The target is a DUF4911 domain-containing protein.

Target sequence: MWIRSQDKEVLTNGDIIYYCHKYGMYTEIRCGKAGISDDYDLVLAAYSTKEKALKVLDEIQKLIYDYQLGGVFQMPQDDEVEA

Starting nanobody, numbered sequentially along the chain: EVQLVESGGGLVQAGDSLRLSCTASGRTFSRYVKAWFRQAPGKEREFVSVIIETFGFLDYADSVRGRFSISADSAKNTVYLQMNSLKPEDTAVYYCAVDTEYSSRTSGDGTDTIHWGQGTQVTVSS

Backbone model:
């Protein structure tokens, strides 16, 4: 499965998709590769809340579970996510 | 190292407007995460607003949403906070902050990439 970043500048099939909270400002979803330093991780999206970020991870998880791996997942904008 | 200079604070009356400015050194300002925080006497520093130009992302604390507006001018390496309909509870020292390592490590790993300005006082009298 391929993922397009919010800014549309990144298209990746990274191995590790995770959120991190940025110093009380917002929550990011990042993507990393197994065996590569996390210094090279890509930022895919910013969300106003942890709950929105987790909802997006749940959507990605569902696509993986349903074996919908042939498509491209566009990271939704913050205002497109209801949590 | 990034140098941040805030300006535009002062003493105003409730209902007034102020515009804060923060100018940063550096060549990749457009890629920085830019934010405003504030700290009232006896309270913890709290988030006010953030802009991430590359993602088209803006956000505000609920207490200022609809009254404050964040913007950036990357040609001038400057981020602004337009504060309208000011209230006495907005009285605080306002801090500019930037995150210069946008595509790298998380702050939760014990490495802090956020740089802070010295702060500018905003006082809103009733």
């Amino acid at each position: 499965m391929w993922i397009r970043s919010q800014d549309k500048e990144v298209l990746t099939n990274g191995d590790i998709i995770y959120y991190c909270h940025k110093y009380g400002m917002y929550t990011e979803i990042r993507c990393g590769k197994a065996g590569i330093s996390d210094d090279y991780d890509l930022v895919l999206a910013a969300y106003s809340t942890k709950e929105k970020a987790l909802k997006v991870l749940d959507e990605i998880q569902k696509l993986i579970y349903d074996y919908q791996l042939g498509g491209v997942f566009q990271m939704p904008q913050d205002d497109e996510v209801e949590a | 190292e990034v140098q941040l200079v805030e300006s535009g604070g002062g003493l105003v009356q409730a209902g007034d407007s102020l515009r804060l400015s923060c100018t940063a050194s550096g060549r990749t300002f457009s890629r920085y995460v830019k934010a405003w925080f504030r700290q009232a006497p006896g309270k913890e520093r709290e988030f006010v607003s953030v802009i991430i130009e590359t993602f088209g992302f803006l956000d505000y604390a609920d207490s200022v949403r609809g009254r404050f507006s964040i913007s950036a001018d990357s040609a001038k390496n400057t981020v602004y906070l337009q504060m309208n309909s000011l209230k006495p509870e907005d009285t605080a020292v306002y801090y500019c902050a930037v995150d210069t390592e946008y595509s790298s490590r998380t702050s939760g790993d014990g490495t802090d990439t956020i740089h802070w300005g010295q702060g500018t006082q905003v006082t809103v009298s009733s």

All structures and binding effects described here are computed predictions, not experimental measurements.

## Mutant 1

The swaps are I52Q and F55K in the binder's CDR2 and T106M in CDR3. I52 rests on target Y26, F55 covers target D7 and the strand from V43 to A46, and T106 only grazes the target.

The mutant ranks about level with the starting design, which remains the reference, the best design so far. The pose shifts and Q52 and K55 lose their hold, but M106 reaches target Y40, and binder D99 and S107 engage target Y26 and R30. These gains may offset the losses.

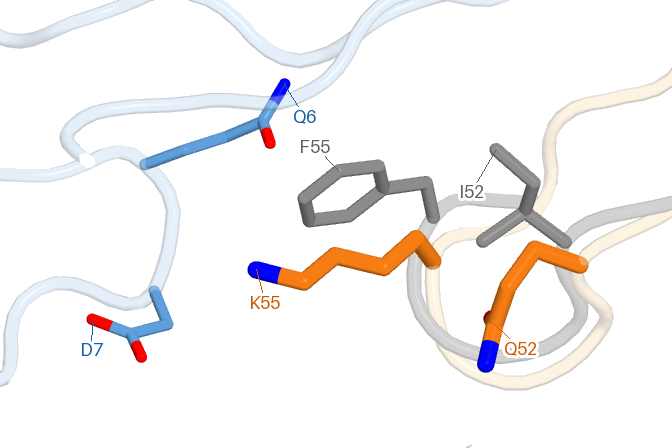
F55K and I52Q near target Q6 and D7, with the old binder overlaid on the new pose; old side chains are gray, new ones orange and target residues blue. Here and below, any dashes link polar atoms that lie close in one sampled model; the text follows the consensus of the predictions, so the two can differ.

## Mutant 2

F55L changes the same CDR2 ring, alongside S104D and S107L in CDR3. The S104 backbone hydrogen-bonds to target R30, while S107 brushes target H21.

Together the swaps are predicted to be harmless, and the reference stands. In a shifted pose, L55 touches only target V43 and A46, and L107 has no steady partner. D104 keeps the backbone bond, which needs no particular side chain.

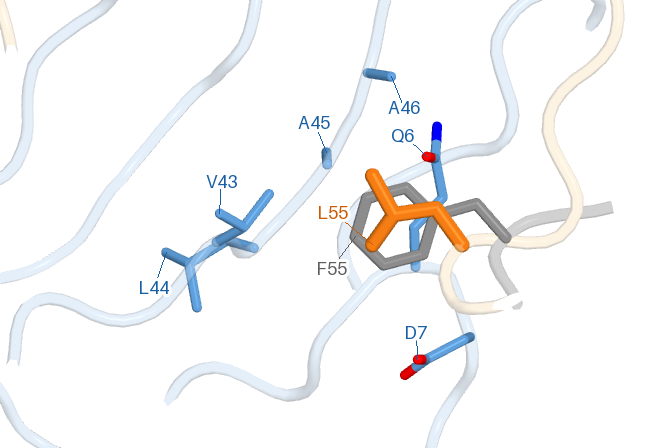
F55L beside target Q6, D7 and V43 to A46.

## Mutant 3

D109R and I114L both lie in CDR3. D109 sits near the like charge of target D38, and I114 leans on target Y23.

This mutant ranks higher and becomes the reference. The pose moves, R109 forms a salt bridge with D38, L114 stays on Y23, and binder Y102 gains a hydrogen bond to target E28. Turning repulsion into attraction at an acidic loop is the likeliest explanation, though neither swap is tested alone.

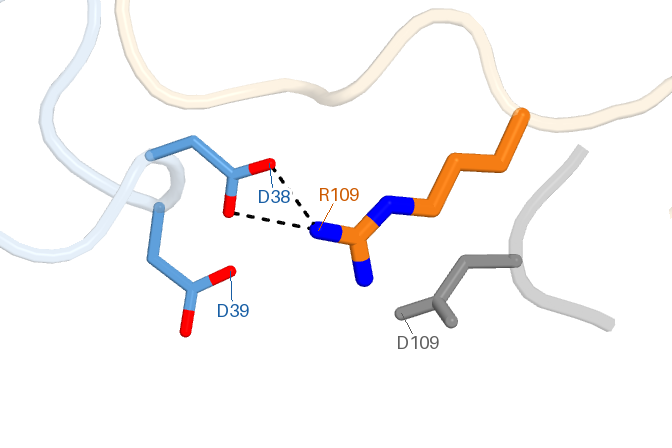
D109R near target D38 and D39, with the old binder overlaid on the new pose.

## Mutant 4

Each CDR receives a swap: F29L, T54K and S107G. Neither F29 nor S107 has a steady contact in the reference, and T54 skims target D7.

The combination is predicted to strengthen binding and is carried forward. K54 forms a salt bridge with D7, G107 comes close to target D41 and V43, and L29 remains unengaged. Binder Y32 gains hydrogen bonds to target Y26 and E28, while binder R31 loses its bridge to target E9 and Y102 its bond to E28. The new charge pair and glycine's close approach may both contribute.

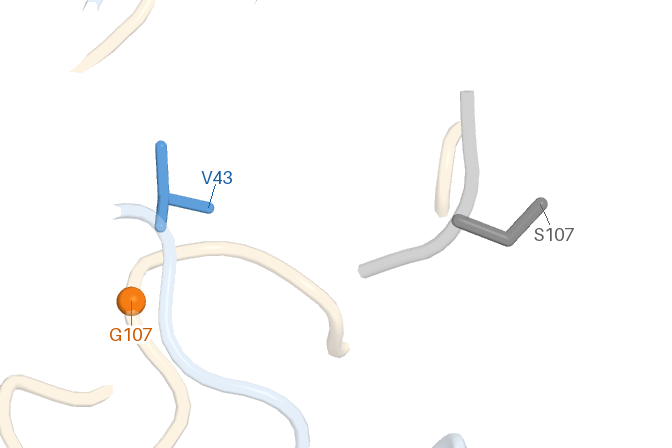
S107G beside target V43, with the old binder overlaid on the new pose.

## Mutant 5

F55W enlarges the ring lying across target Q6, D7 and V43 to A46. T113S trims a CDR3 residue whose backbone bonds to target Y23.

The result is inferior by the score. W55 keeps most of the patch but misses target A45, and S113 still bonds to Y23. Elsewhere, binder F57 leaves target A46 and binder D112 loses its salt bridges to target K22 and R30, so the cost may lie beyond the swapped sites.

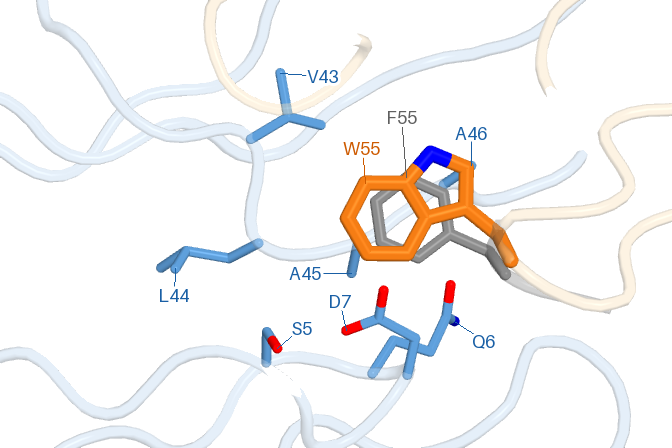
F55W against target S5 to D7 and V43 to A46.

## Mutant 6

F57S removes a CDR2 ring that contacts target Y26, A46, Y47, S48 and D78. D112K reverses the CDR3 charge paired with target K22 and R30.

The mutant ranks far lower, and no reliable complex is predicted. Serine cannot fill the ring's space, and lysine would face positive charges. Either could be responsible.

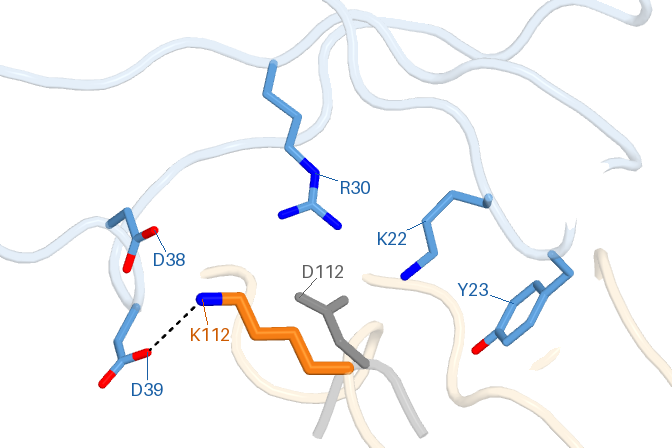
D112K with target K22, Y23, R30, D38 and D39.

## Mutant 7

R31I in CDR1 and T100V in CDR3 replace polar residues with branched hydrophobic ones. Neither old residue touches the target steadily.

The pair is predicted to be helpful, making this the new reference. I31 and V100 have no steady contacts either. Binder Y32 now lies against target E28, and Y102 rests on and hydrogen-bonds to target D39. The Y32 bond to target Y26, the K54 bridge to target D7 and the F57 contact with target A46 disappear. An indirect effect on loop shape is possible, but the contacts do not explain the gain.

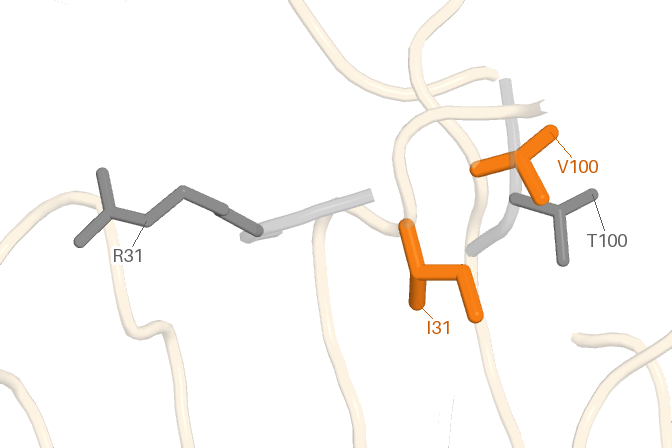
R31I and T100V, with the old binder overlaid on the new pose and no target residue near enough to draw.

## Mutant 8

G110Y and D112E enlarge CDR3 residues. G110 has no steady partner, whereas D112 lies against target K22 and forms salt bridges with it and target R30.

Binding is predicted to weaken. Y110 reaches target V43 and E112 keeps both bridges, but binder G107 loses a backbone-to-backbone hydrogen bond with V43, and Y102 leaves target D39. The added bulk may unseat the loop.

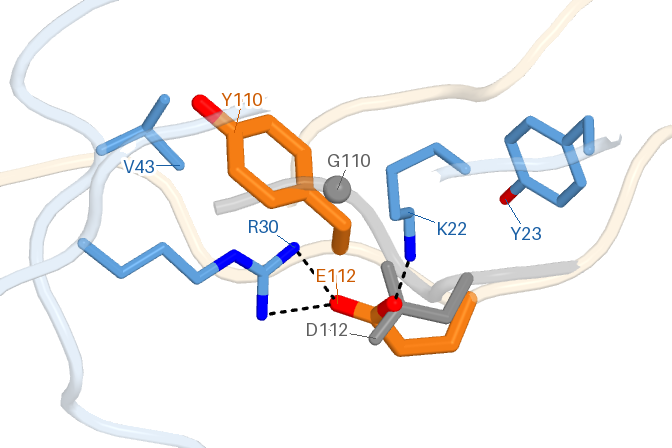
D112E and G110Y with target K22, Y23, R30 and V43.

## Mutant 9

F55L and F57W alter both CDR2 phenylalanines. F55 spans target Q6, D7 and V43 to A46, while F57 meets target Y26, Y47, S48 and D78.

This design falls far below the reference. L55 retains only V43 and A46, and W57 trades D78 for A46. In CDR1, binder Y32 no longer lies against target E28, nor V33 against Y26. Since F55L was tolerated in mutant 2, the larger ring at 57 is a suspect, although the background has changed too.

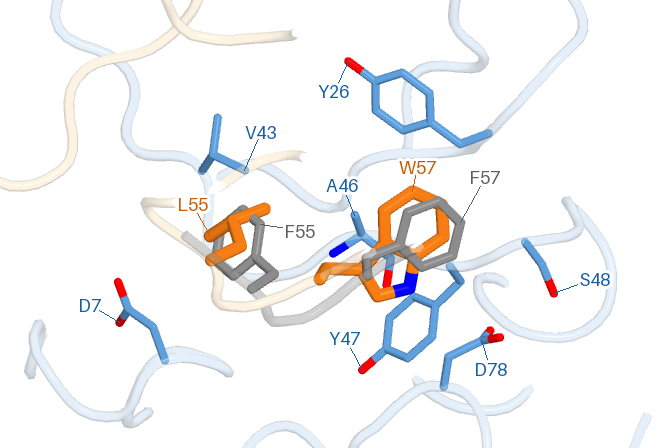
F55L and F57W with target D7, Y26, V43, A46 to S48 and D78.

## Mutant 10

I52V shortens the CDR2 side chain on target Y26, and G110Y again adds a ring where glycine has no steady contact.

The mutant ranks lower. V52 still touches Y26, Y110 meets target V43, and binder K54 bridges to target D7 and E9. However, binder Y32, A35 and Y102 lose contacts with target E28, M25 and D39, respectively. The echo of mutant 8 suggests that tyrosine at 110 disturbs the fit.

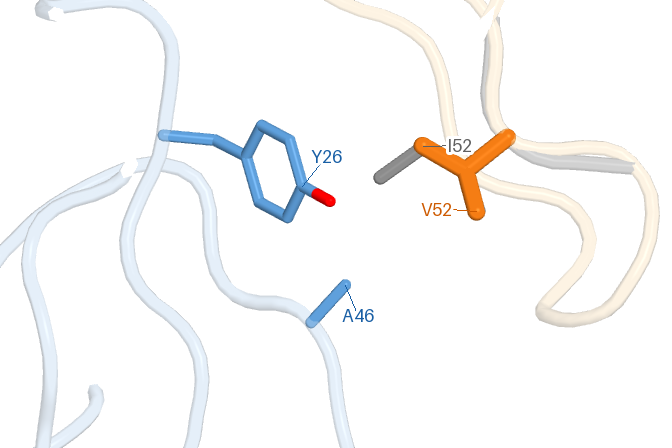
I52V beside target Y26 and A46.

## Mutant 11

E101K joins G110Y and D112E in CDR3. E101 and G110 lack steady partners, and D112 pairs with target K22 and R30.

The swaps are predicted to be very harmful. The pose shifts, Y110 lands on target C20, and E112 touches target Y23 and keeps only the R30 bridge. K101 is the sole difference from mutant 8, so it appears to deepen the loss. It makes no steady contact and may act through loop shape or overall charge.

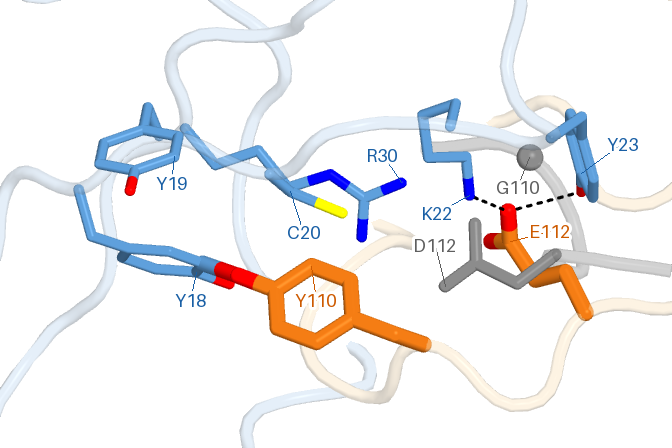
D112E and G110Y with target Y18 to C20, K22, Y23 and R30.

## Mutant 12

Y32L and V33S change neighbors in CDR1. Y32 hydrogen-bonds to target E28 and lies against it and target V43, while V33 rests on target Y26.

By the score, the mutant is far inferior. The pose moves and L32 only skims the surface, although S33 both touches and bonds to Y26. Leucine lacks tyrosine's hydroxyl and flat ring, which plausibly costs more than the serine bond returns.

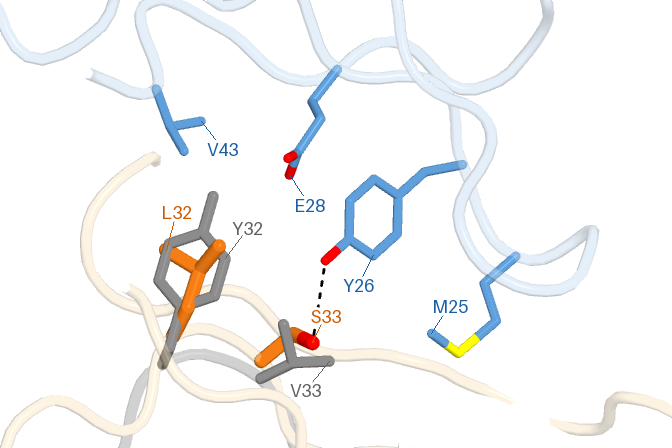
Y32L and V33S with target M25, Y26, E28 and V43.

## Mutant 13

F55M puts a flexible chain in place of the ring on target Q6, D7 and V43 to A46. R105W replaces a CDR3 arginine that grazes target Y40 and L42.

A large weakening of binding is predicted. W105 settles on Y40, but M55 holds only D7, V43 and A46. Binder Y102 leaves target D39, and Y32 no longer lies against target E28. The new aromatic contact apparently cannot make up for these losses.

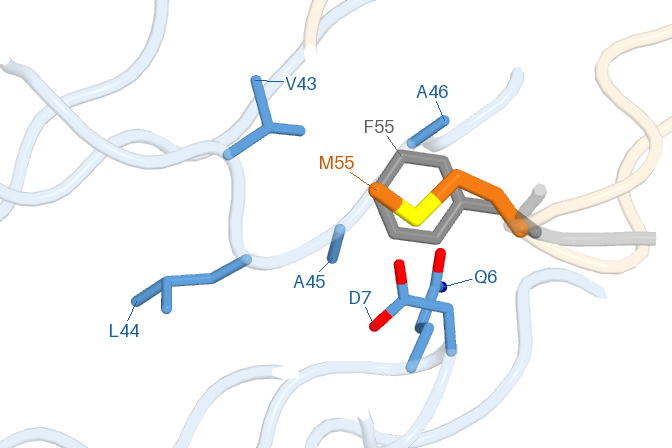
F55M beside target Q6, D7 and V43 to A46.

## Mutant 14

F55Y adds a hydroxyl to that same ring, accompanied by G108Y and L114S in CDR3. G108 lightly touches target D41 and V43, and L114 rests on target Y23.

The mutant ranks much lower, with no trustworthy pose. Crowding at 108, lost hydrophobic contact at 114 and a poorly placed hydroxyl at 55 are all possible causes.

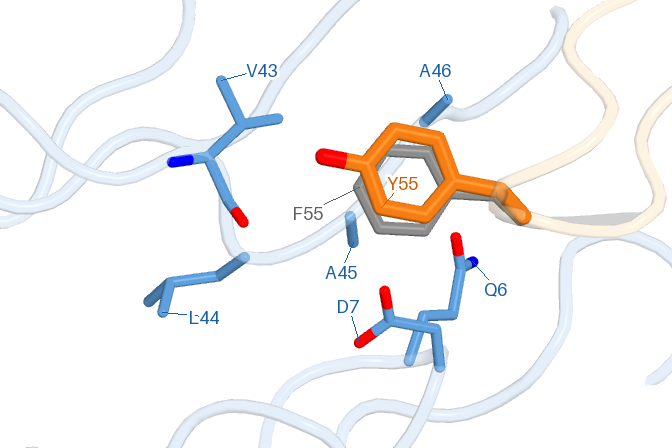
F55Y, overlaid on the earlier design's pose, with target Q6, D7 and V43 to A46.

## Mutant 15

F55W returns with D59Y in CDR2 and G107S in CDR3. F55 covers its usual patch, D59 brushes target M25 and S48, and G107 shares a backbone hydrogen bond with target V43.

The set is predicted to be strongly harmful. Y59 lies against S48, but W55 again misses target A45 and S107 has no steady contact. Restoring serine undoes part of mutant 4, and its side chain may keep the backbones apart.

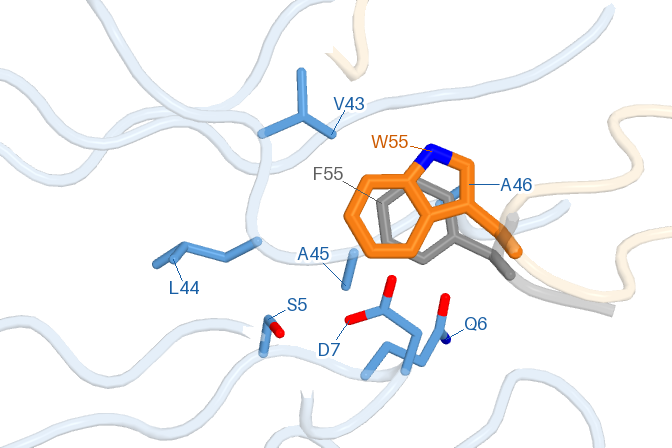
F55W against target S5 to D7 and V43 to A46.

## Mutant 16

F57G strips away the ring touching target Y26, Y47, S48 and D78. G108N adds a side chain where the binder skims target D41 and V43.

The design is inferior by the score. In a shifted pose, G57 makes only faint contact and binder Y32 loses target E28. N108 gains a backbone bond to D41, and binder I52 reaches target A46 and Y47, which may partly compensate for the missing ring.

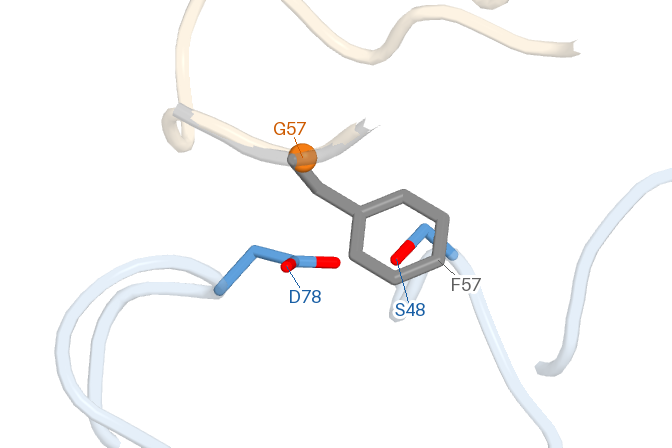
F57G near target S48 and D78, with the old binder overlaid on the new pose.

## Mutant 17

The swaps are V33F, F57D and R105Q. V33 and F57 both touch target Y26, with F57 extending to target Y47, S48 and D78. R105 makes slight contact with target Y40 and L42.

This mutant drops far down the ranking, and its placement on the target is unresolved. Aspartate would remove the ring and put negative charge near D78, while F33 might crowd Y26. The effects cannot be separated.

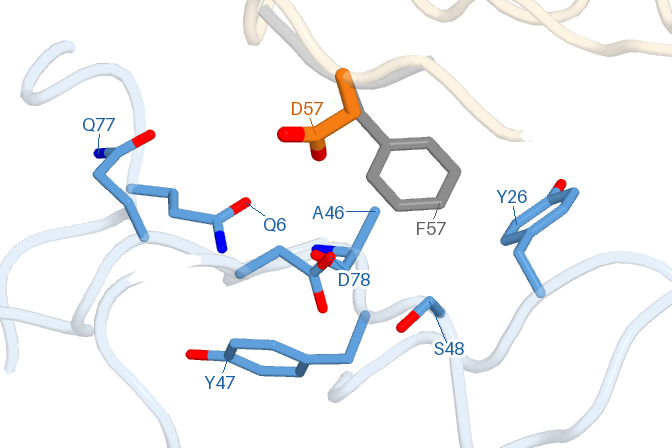
F57D, overlaid on the earlier design's pose, with target Q6, Y26, A46 to S48, Q77 and D78.

## Mutant 18

F55L is combined with R105P and G107L. F55 covers target Q6, D7 and V43 to A46, R105 grazes target Y40 and L42, and G107 bonds to the backbone of target V43.

The prediction is weaker binding. L55 keeps only D7 and A46, and neither P105 nor L107 holds a steady contact. As in mutant 15, a side chain at 107 coincides with loss of the backbone bond, suggesting that this approach needs glycine.

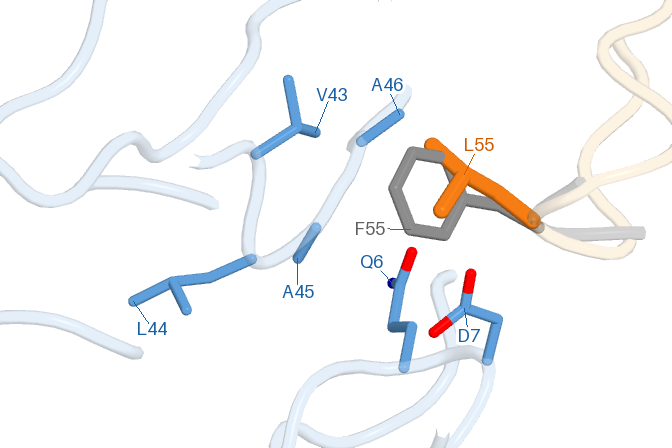
F55L beside target Q6, D7 and V43 to A46.

## The final design

Mutant 7 is the best overall, carrying F29L, R31I, T54K, T100V, S107G, D109R and I114L. It ranks far above the starting nanobody, and its interface is predicted with moderate confidence.

Final sequence: EVQLVESGGGLVQAGDSLRLSCTASGRTLSIYVKAWFRQAPGKEREFVSVIIEKFGFLDYADSVRGRFSISADSAKNTVYLQMNSLKPEDTAVYYCAVDVEYSSRTGGRGTDTLHWGQGTQVTVSS

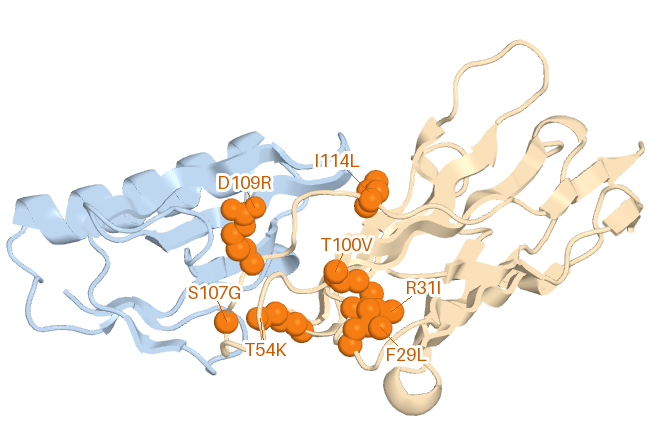
The final complex, with the target pale blue, the binder pale orange and side chains that differ from the start as orange spheres.

## What the predictions favor

The predictions favor hydrophobic cover for the target's strands. Binder A35, F37, F47 and V50 surround target M25, while V33, I52 and F57 meet target Y26. Phenylalanine suits position 55, across target V43 to A46, and position 57, beside target Y47 and S48. No mutant replacing either ranks higher, although these swaps always have company and early changes at 55 are tolerated. Tyrosine at 32 offers target E28 both a ring and a hydrogen bond.

In CDR3, the favored pattern is complementary charge and a close backbone fit. R109 faces the acidic loop at target D38 and D39, with its salt bridge ending up on D39, where binder Y102 also bonds. D112 pairs with target K22 and R30. Binder D99 and the T113 backbone bond to target Y23, with the hydrophobic L114 against it, and G107 bonds to the backbone of target V43.

The results argue against like charges facing each other at 109 or 112, lysine at 101, and side chains replacing the glycines at 107, 108 and 110, though most of this evidence comes from combined swaps. Extra contacts are no guarantee of a better prediction: new rings at 59, 105 and 110 all reach the target, yet their mutants lose existing contacts and rank lower.